Target, marmot E3 ubiquitin-protein ligase RNF181 (isoform X2, possibly a single domain): MDLEDLGLVVDWDHHLPPPAAKAVVESLPRTVISGSQAELKCPVCLLEFEEQETVIEMPCHHLFHSNCILPWLSKTNSCPLCRHELPTDDDTYEEHRRDKARKQQQQHRLENLHGAMYT

Starting nanobody: EVQLVESGGGLVEAGGSLRLSCVASGLTDYFYAEAWFRQVPGQEREFVSHILGIGVPTYYADSVKGRFTISRDNAKNAMYLQMNELKPDDTAVYYCAARDLTLNFGIDESDYDFWGQGTQVTVSS

Structure prediction before any mutation:
């Protein structure tokens, strides 16, 4: 029995977001650790990066061991440290994200207009 | 308030198995890590294994890799450490610990914010 046929649709505001899109994860920059970067630690495991190891960089510029970030991104689409979201392959979630962004932008514009009226 | 309670320690012969449990309260979303550490009196605490709140990734110290398995049951808010092929060198007080991933913006070194009281594991030869 299909959950949509029962009226049971995903409430994305109260559900873990879907995994990051496979193509996006495969295209994430791989960075070779050198110099002062070897003093940095992976935020997930707290172990220092090793000189010349290849790590993954999120668009938020946080660096991670592959074995730390790839399993995480297979379950949800966000940076574990700062919650920056990657695109997903779930069309309903992506529409939810676009709708949420539009509503937030509209609310921000209304608040700015309201404040200007009183100043 | 985060509280962590360990259980499952005890005395076991070398080659035996034990399963440790850590029941947590106050962990309210998926952006945390839980870990097992162990300590022999007079020595610094040693990292054993960690797991993130969504159940992945996992990581193991080299000394336990292949013998220990960390897991999580989110319904029970519990973390487990299955310890197989135990050696006398595994004798220690085992602690569960937790940290909030999003509070470590500057990559704070290895400090976990919340700790249990510990459970003794003794492996006889």
């Amino acid at each position: 029995m299909d959950l949509e046929d029962l009226g049971l649709v995903v409430d994305w505001d109260h559900h873990l977001p879907p995994p990051a899109a496979k193509a996006v994860v495969e295209s994430l920059p791989r960075t070779v650790i050198s110099g002062s970067q070897a003093e940095l630690k992976c935020p997930v495991c707290l172990l220092e990066f090793e000189e010349q190891e290849t790590v993954i960089e999120m668009p938020c510029h946080h660096l991670f061991h592959s074995n730390c970030i790839l399993p995480w991104l297979s379950k949800t689409n966000s940076c574990p440290l700062c919650r920056h979201e990657l695109p997903t392959d779930d069309d309903t979630y992506e529409e939810h994200r676009r709708d949420k962004a539009r509503k937030q932008q509209q609310q921000h514009r209304l608040e700015n207009l309201h404040g200007a009226m009183y100043t | 308030e985060v509280q962590l309670v360990e259980s499952g320690g005890g005395l076991v012969e070398a080659g035996g198995s034990l399963r440790l449990s850590c029941v947590a309260s106050g962990l309210t979303d998926y952006f945390y890590a839980e870990a097992w550490f162990r300590q022999v009196p007079g020595q610094e605490r040693e990292f054993v294994s960690h797991i993130l709140g969504i159940g992945v990734p996992t990581y193991y110290a080299d000394s336990v890799k292949g013998r220990f398995t960390i897991s999580r049951d989110n319904a029970k808010n519990a973390m487990y450490l299955q310890m197989n092929e135990l050696k006398p060198d595994d004798t220690a007080v085992y602690y569960c610990a937790a940290r909030d991933l999003t509070l470590n913006f500057g990559i704070d070194e290895s400090d976990y914010d919340f700790w249990g009281q510990g459970t003794q594991v003794t492996v006889s030869s």

The site was mostly loops, notably the target's L40–L47 and S78–R83 stretches, beside helical P71, W72 and K75. Every structure and binding verdict here came from computation, not experiment. Numbering ran sequentially along each chain, without an antibody scheme.

In the starting binder, CDR1 placed F31 against target W72, P80 and R83, with Y30 on L16 and D29 in a salt bridge to R83. CDR2 covered target V44, C45, P71, W72 and K75, while R99 in CDR3 hydrogen-bonded to the backbone of target P43 and V44. This design was the first incumbent, the best so far, on which each mutant was built and against which it was judged.

L52→E with S110→V underperformed severely in silico. Binder L52 had rested on target V44 and W72, and S110 on L46. The mutant could not be placed reliably, so its contacts were unknown, but burying a carboxylate against nonpolar side chains was a plausible cost.

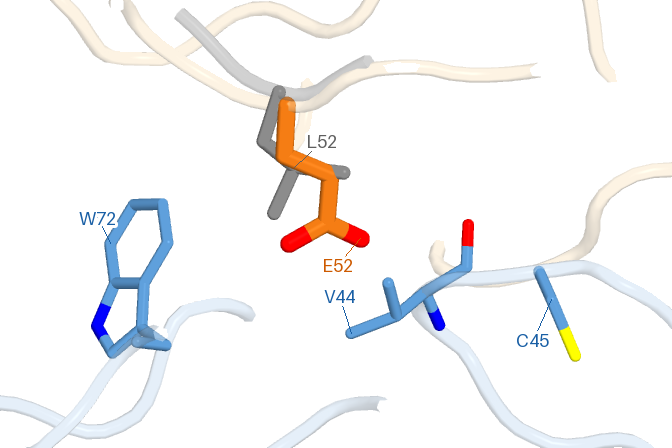
L52→E overlaid on the earlier pose near target V44, C45 and W72, with the old side chain gray, the new one orange and target residues blue. Dashes in these pictures mark polar contacts in a single prediction; only those that persist from model to model count as bonds in the text.

F31→W with S110→N was predicted to be damaging. The indole kept target W72, P80 and R83 and added S78, but N110 let go of L46, and binder D29 lost its salt bridge to R83. The larger ring may have disturbed CDR1, although either substitution could have been responsible.

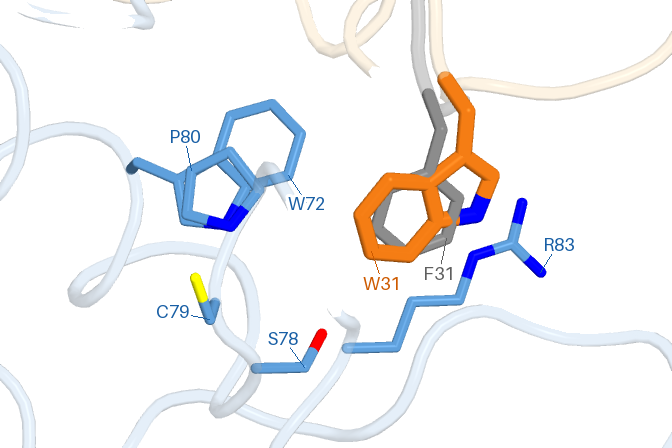
F31→W among target W72, S78, P80 and R83.

V56→Y with S110→Y fell far below the incumbent in silico. The compact binder residues had lain against target P71 and K75 (V56) and L46 (S110). No dependable pose emerged, perhaps because aromatic rings needed more room than these spots offered.

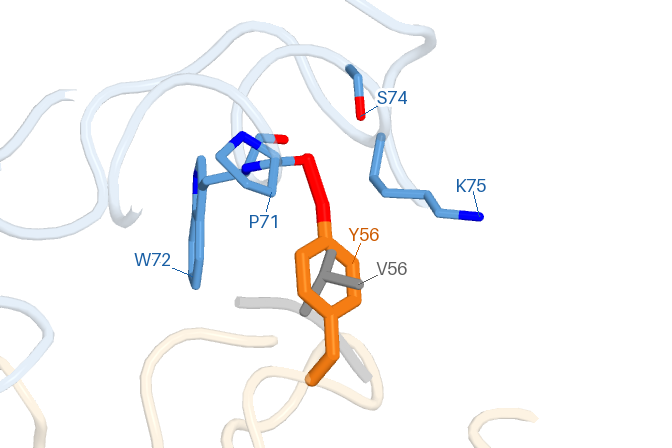
V56→Y overlaid on the earlier pose beside target P71, W72 and K75.

F31→Y with I107→R outperformed the incumbent in silico and replaced it. Y31 preserved the ring's contacts with target W72, P80 and R83 and added a hydrogen bond to S78, a natural role for its hydroxyl. R107 only grazed target L46, where isoleucine had made no lasting contact. The hydrogen bond was the more obvious explanation, though the substitutions were not tested separately.

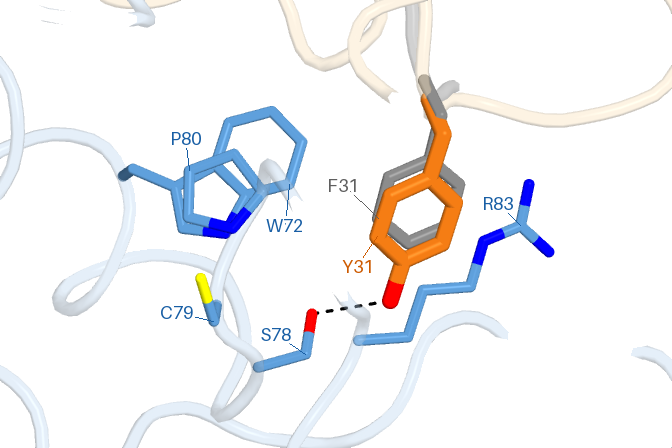
F31→Y among target W72, S78, P80 and R83.

A33→L with F105→S was predicted to be advantageous, and both were carried forward. L33 reached target L46, which alanine had not, while S105 gave up a marginal contact with K41 and L46. Binder E109 gained a salt bridge to target K41 and a contact with L46, and R99 lost its backbone hydrogen bonds. The new leucine pairing and the rearranged CDR3 may together have outweighed that loss.

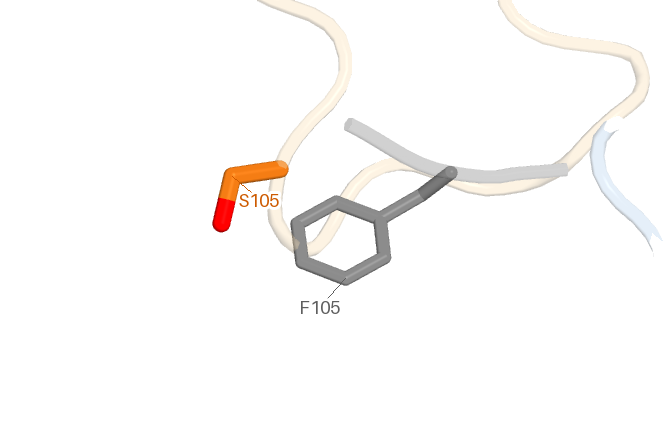
F105→S, with the old binder overlaid on the new pose and no target residue close enough to draw.

Y30→H with P57→F was predicted to be highly damaging and left the binding mode uncertain. Binder Y30 had contacted target L16, and P57 had nestled against V44, C68 and P71. Phenylalanine could have crowded that patch while removing proline's backbone restraint.

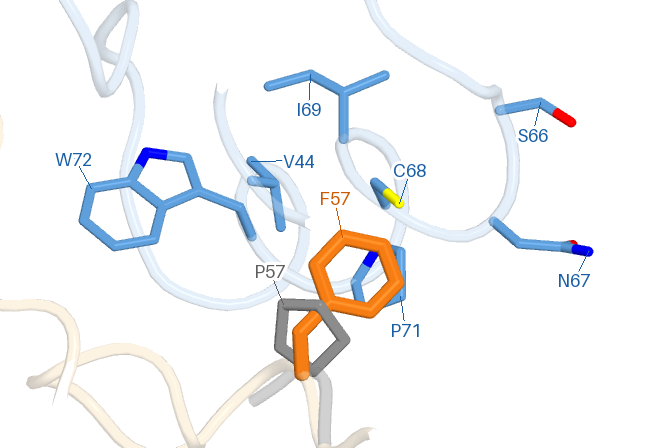
P57→F overlaid on the earlier pose near target V44, C68 and P71.

Y30→K with I54→Y underperformed by a wide margin in silico. K30 left target L16 and merely brushed W72, while Y54 kept L16 and W72 but lost K75. Lysine was probably a poor replacement for a ring beside leucine, and tyrosine may have been too bulky at 54.

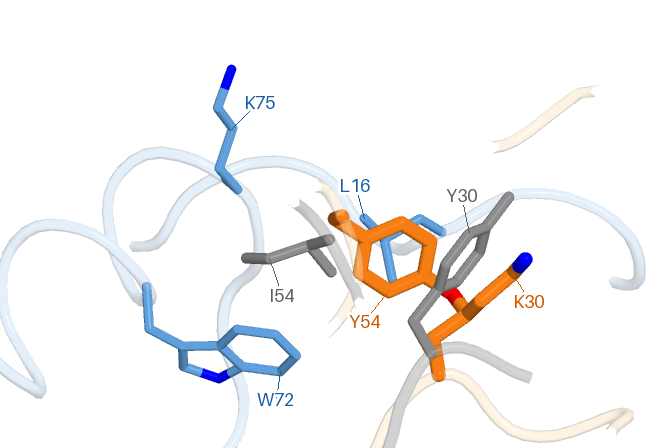
I54→Y and Y30→K near target L16, W72 and K75.

For T102→F with R107→W, the prediction was heavy damage. F102 settled against target L81 and C82, where threonine had only skimmed P80, L81 and R83. W107 traded a faint contact with target K41 for an equally faint one with L46. These contacts did not explain the size of the drop.

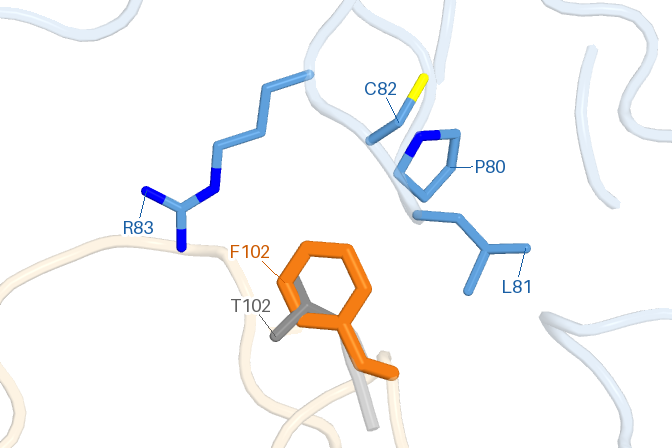
T102→F beside target P80, L81, C82 and R83.

H50→N with R99→F also underperformed badly in silico, yielding no trustworthy pose. Binder H50 had lain on target C45 and hydrogen-bonded to the V44 backbone, and R99 had touched L46. The shorter asparagine might have missed that backbone, but the loss could not be assigned to either substitution.

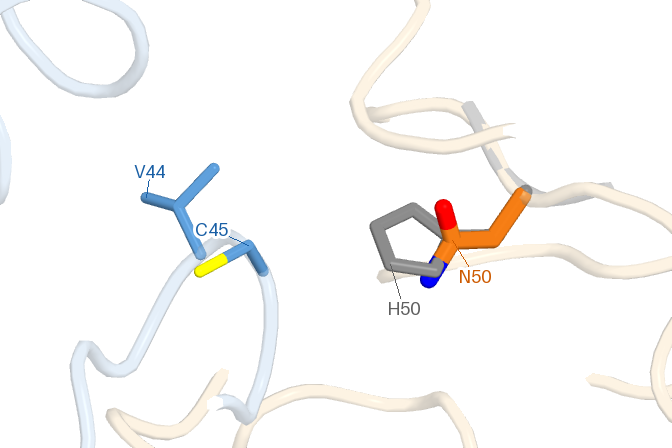
H50→N overlaid on the earlier pose beside target V44 and C45.

Y31→F with D108→W was predicted to be damaging. F31 still touched target W72, S78, P80 and R83 but could not hydrogen-bond to S78. W108 gained target P43 and L46, where aspartate had just grazed K41, yet binder R99 and E109 lost L46 and the E109–K41 salt bridge broke. The result fitted a useful hydroxyl at 31, with the CDR3 changes as a competing explanation.

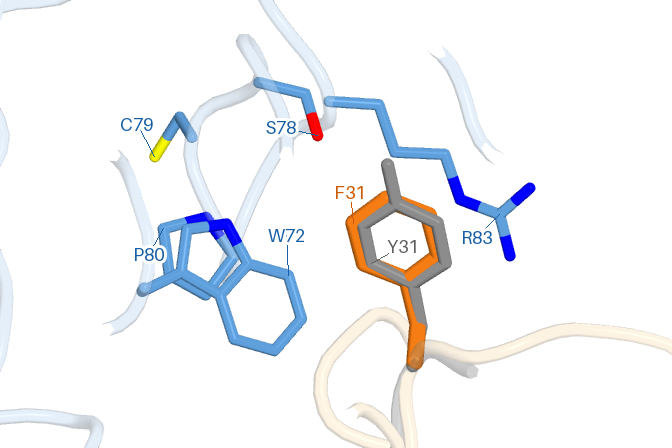
Y31→F among target W72, S78, P80 and R83.

Y31→W with L52→R underperformed drastically in silico, and the complex could not be modelled with confidence. The pair removed the hydroxyl that bonded to target S78 and the leucine that covered V44 and W72. Like glutamate earlier, arginine put a charge at binder position 52, which that hydrophobic patch probably disfavored.

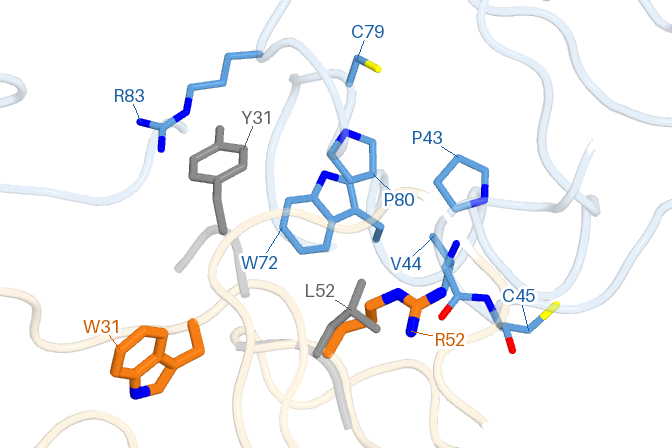
Y31→W and L52→R overlaid on the earlier pose near target V44, W72, P80 and R83.

D113→E, made alone, outperformed the incumbent in silico and was kept. Neither acid made steady contact with the target. Elsewhere, binder H50 gained target L46, and N104 reached L40 and hydrogen-bonded to the K41 backbone. Binder R99 and E109 left L46, and the salt bridge to K41 disappeared. The extra methylene presumably acted indirectly, by repositioning CDR3.

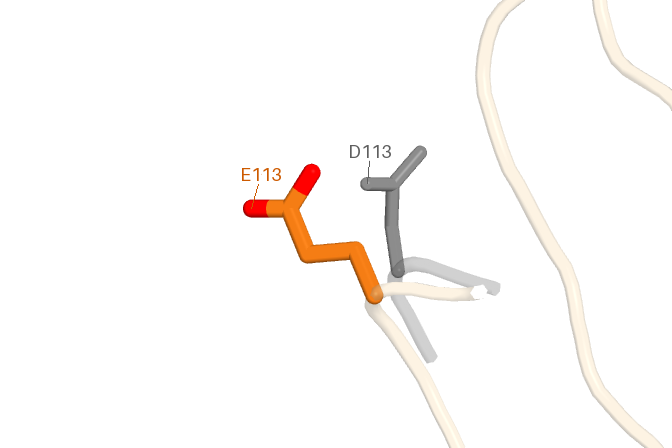
D113→E, with no target residue close enough to draw.

Y59→W with N104→D was predicted to be damaging. W59 kept target C45 and gained L47, but lost V44 and C68. D104 retained only a weak touch on target L40 and K41, without the backbone hydrogen bond. Aspartate lacks asparagine's amide donor, which could account for that missing bond.

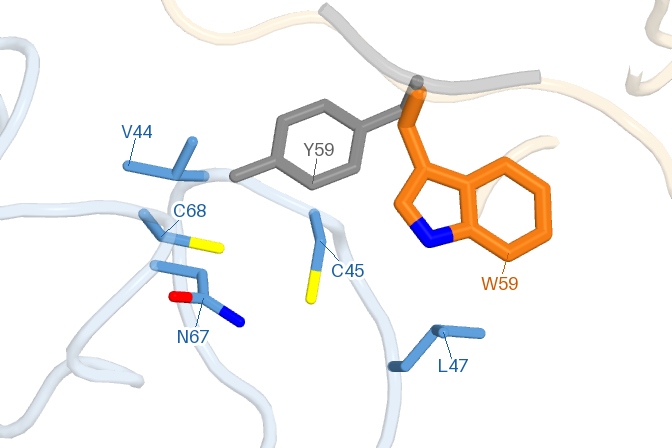
Y59→W near target V44, C45, L47 and C68.

D29→E with L103→I underperformed sharply in silico, conservative as both substitutions were. E29 maintained the salt bridge to target R83, but I103 lost L81, and neighboring binder N104 came off L40. Branching closer to the backbone may have changed the reach or shape of this part of CDR3.

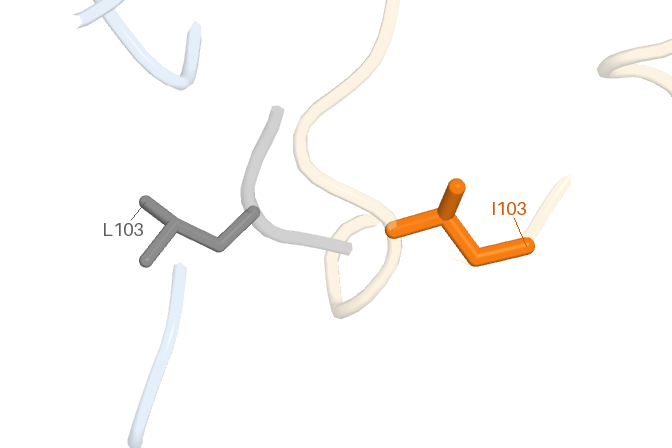
L103→I, with the old binder overlaid on the new pose and no target residue close enough to draw.

L33→A with S105→L was predicted to be very damaging. A33 no longer reached target L46, and L105, like serine, only skirted K41 and L46. Binder H50 lost L46 and N104 lost L40. New contacts from binder R99, L101 and T102, to L46, W72 and L81 respectively, evidently did not compensate. This supported leucine at 33, a small residue at 105, or both.

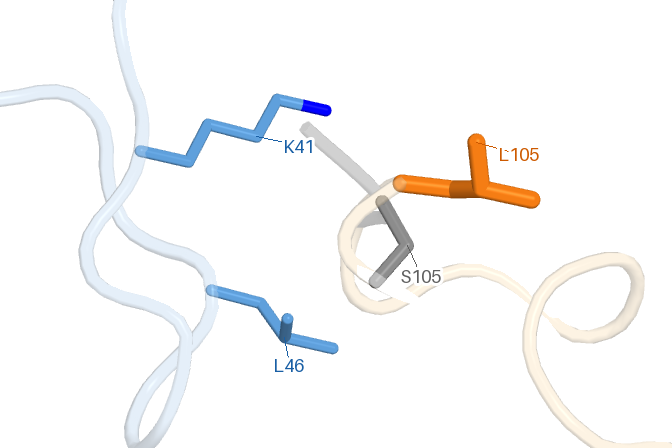
S105→L near target K41 and L46.

I54→T with L101→F outperformed the incumbent in silico and took its place. T54 retained the contacts with target L16, W72 and K75 using a smaller, more polar side chain. F101 spanned target W72, P80 and L81, where leucine had met only P80. Broader aromatic coverage was the likelier benefit, although threonine could have contributed.

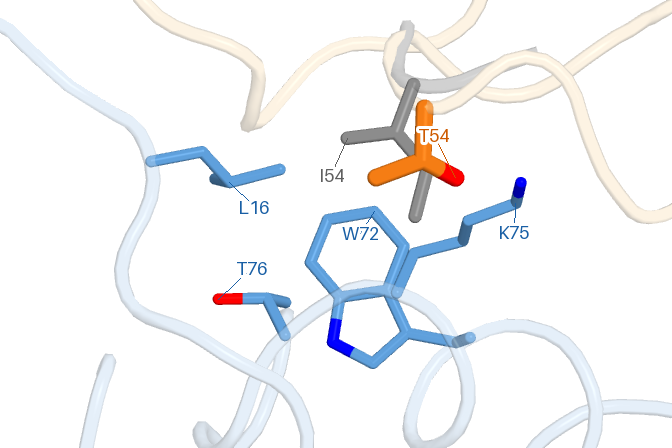
I54→T near target L16, W72 and K75.

F101→Y with S105→Q was predicted to be strongly damaging. Y101 held target P80 and L81 but lost W72. Q105 stayed as peripheral to K41 and L46 as serine had been, and binder R99 regained L46. The hydroxyl may have displaced the ring from its nonpolar seat, though the longer residue at 105 could also have mattered.

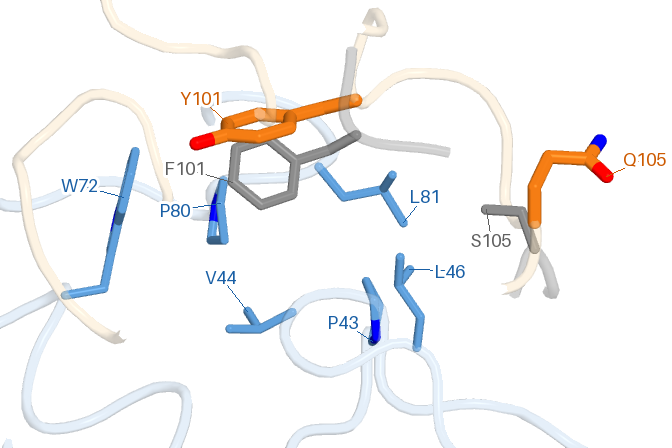
F101→Y and S105→Q near target L46, W72, P80 and L81.

The best design carried F31→Y, A33→L, I54→T, L101→F, F105→S, I107→R and D113→E. It far outperformed the start in silico, with a confidently predicted interface in which binder R107 lay along target L46 and L47 and hydrogen-bonded to the C45 backbone.

Final nanobody: EVQLVESGGGLVEAGGSLRLSCVASGLTDYYYLEAWFRQVPGQEREFVSHILGTGVPTYYADSVKGRFTISRDNAKNAMYLQMNELKPDDTAVYYCAARDFTLNSGRDESDYEFWGQGTQVTVSS

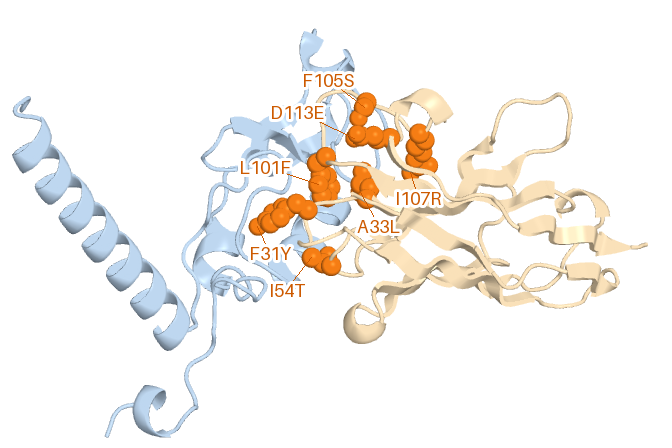
The whole final complex, with the target pale blue, the binder pale orange and the side chains that differ from the start as orange spheres.

The predictions favored close-fitting coverage of the target's hydrophobic surface, though paired substitutions left most individual preferences tentative. Around target W72, P80 and L81, that meant tyrosine at binder position 31, also bonding to S78, phenylalanine at 101 and leucine at 103. Target V44 and L46 suited binder L52 and L33, while L16, P71 and K75 were served by Y30 and compact residues at 54, 56 and 57. Binder Y59 covered target V44, C45 and C68.

The favored polar contacts were binder D29 to target R83, and H50, N104 and R107 to the backbone of the K41–C45 loop. Glutamate at 113 helped in silico without touching the target. The changes to avoid, on these predictions, were charge at binder position 52, tryptophan at 31 or 59, aromatics at 54, 56, 57 or 102, a hydroxyl on the ring at 101, and larger residues in place of S105.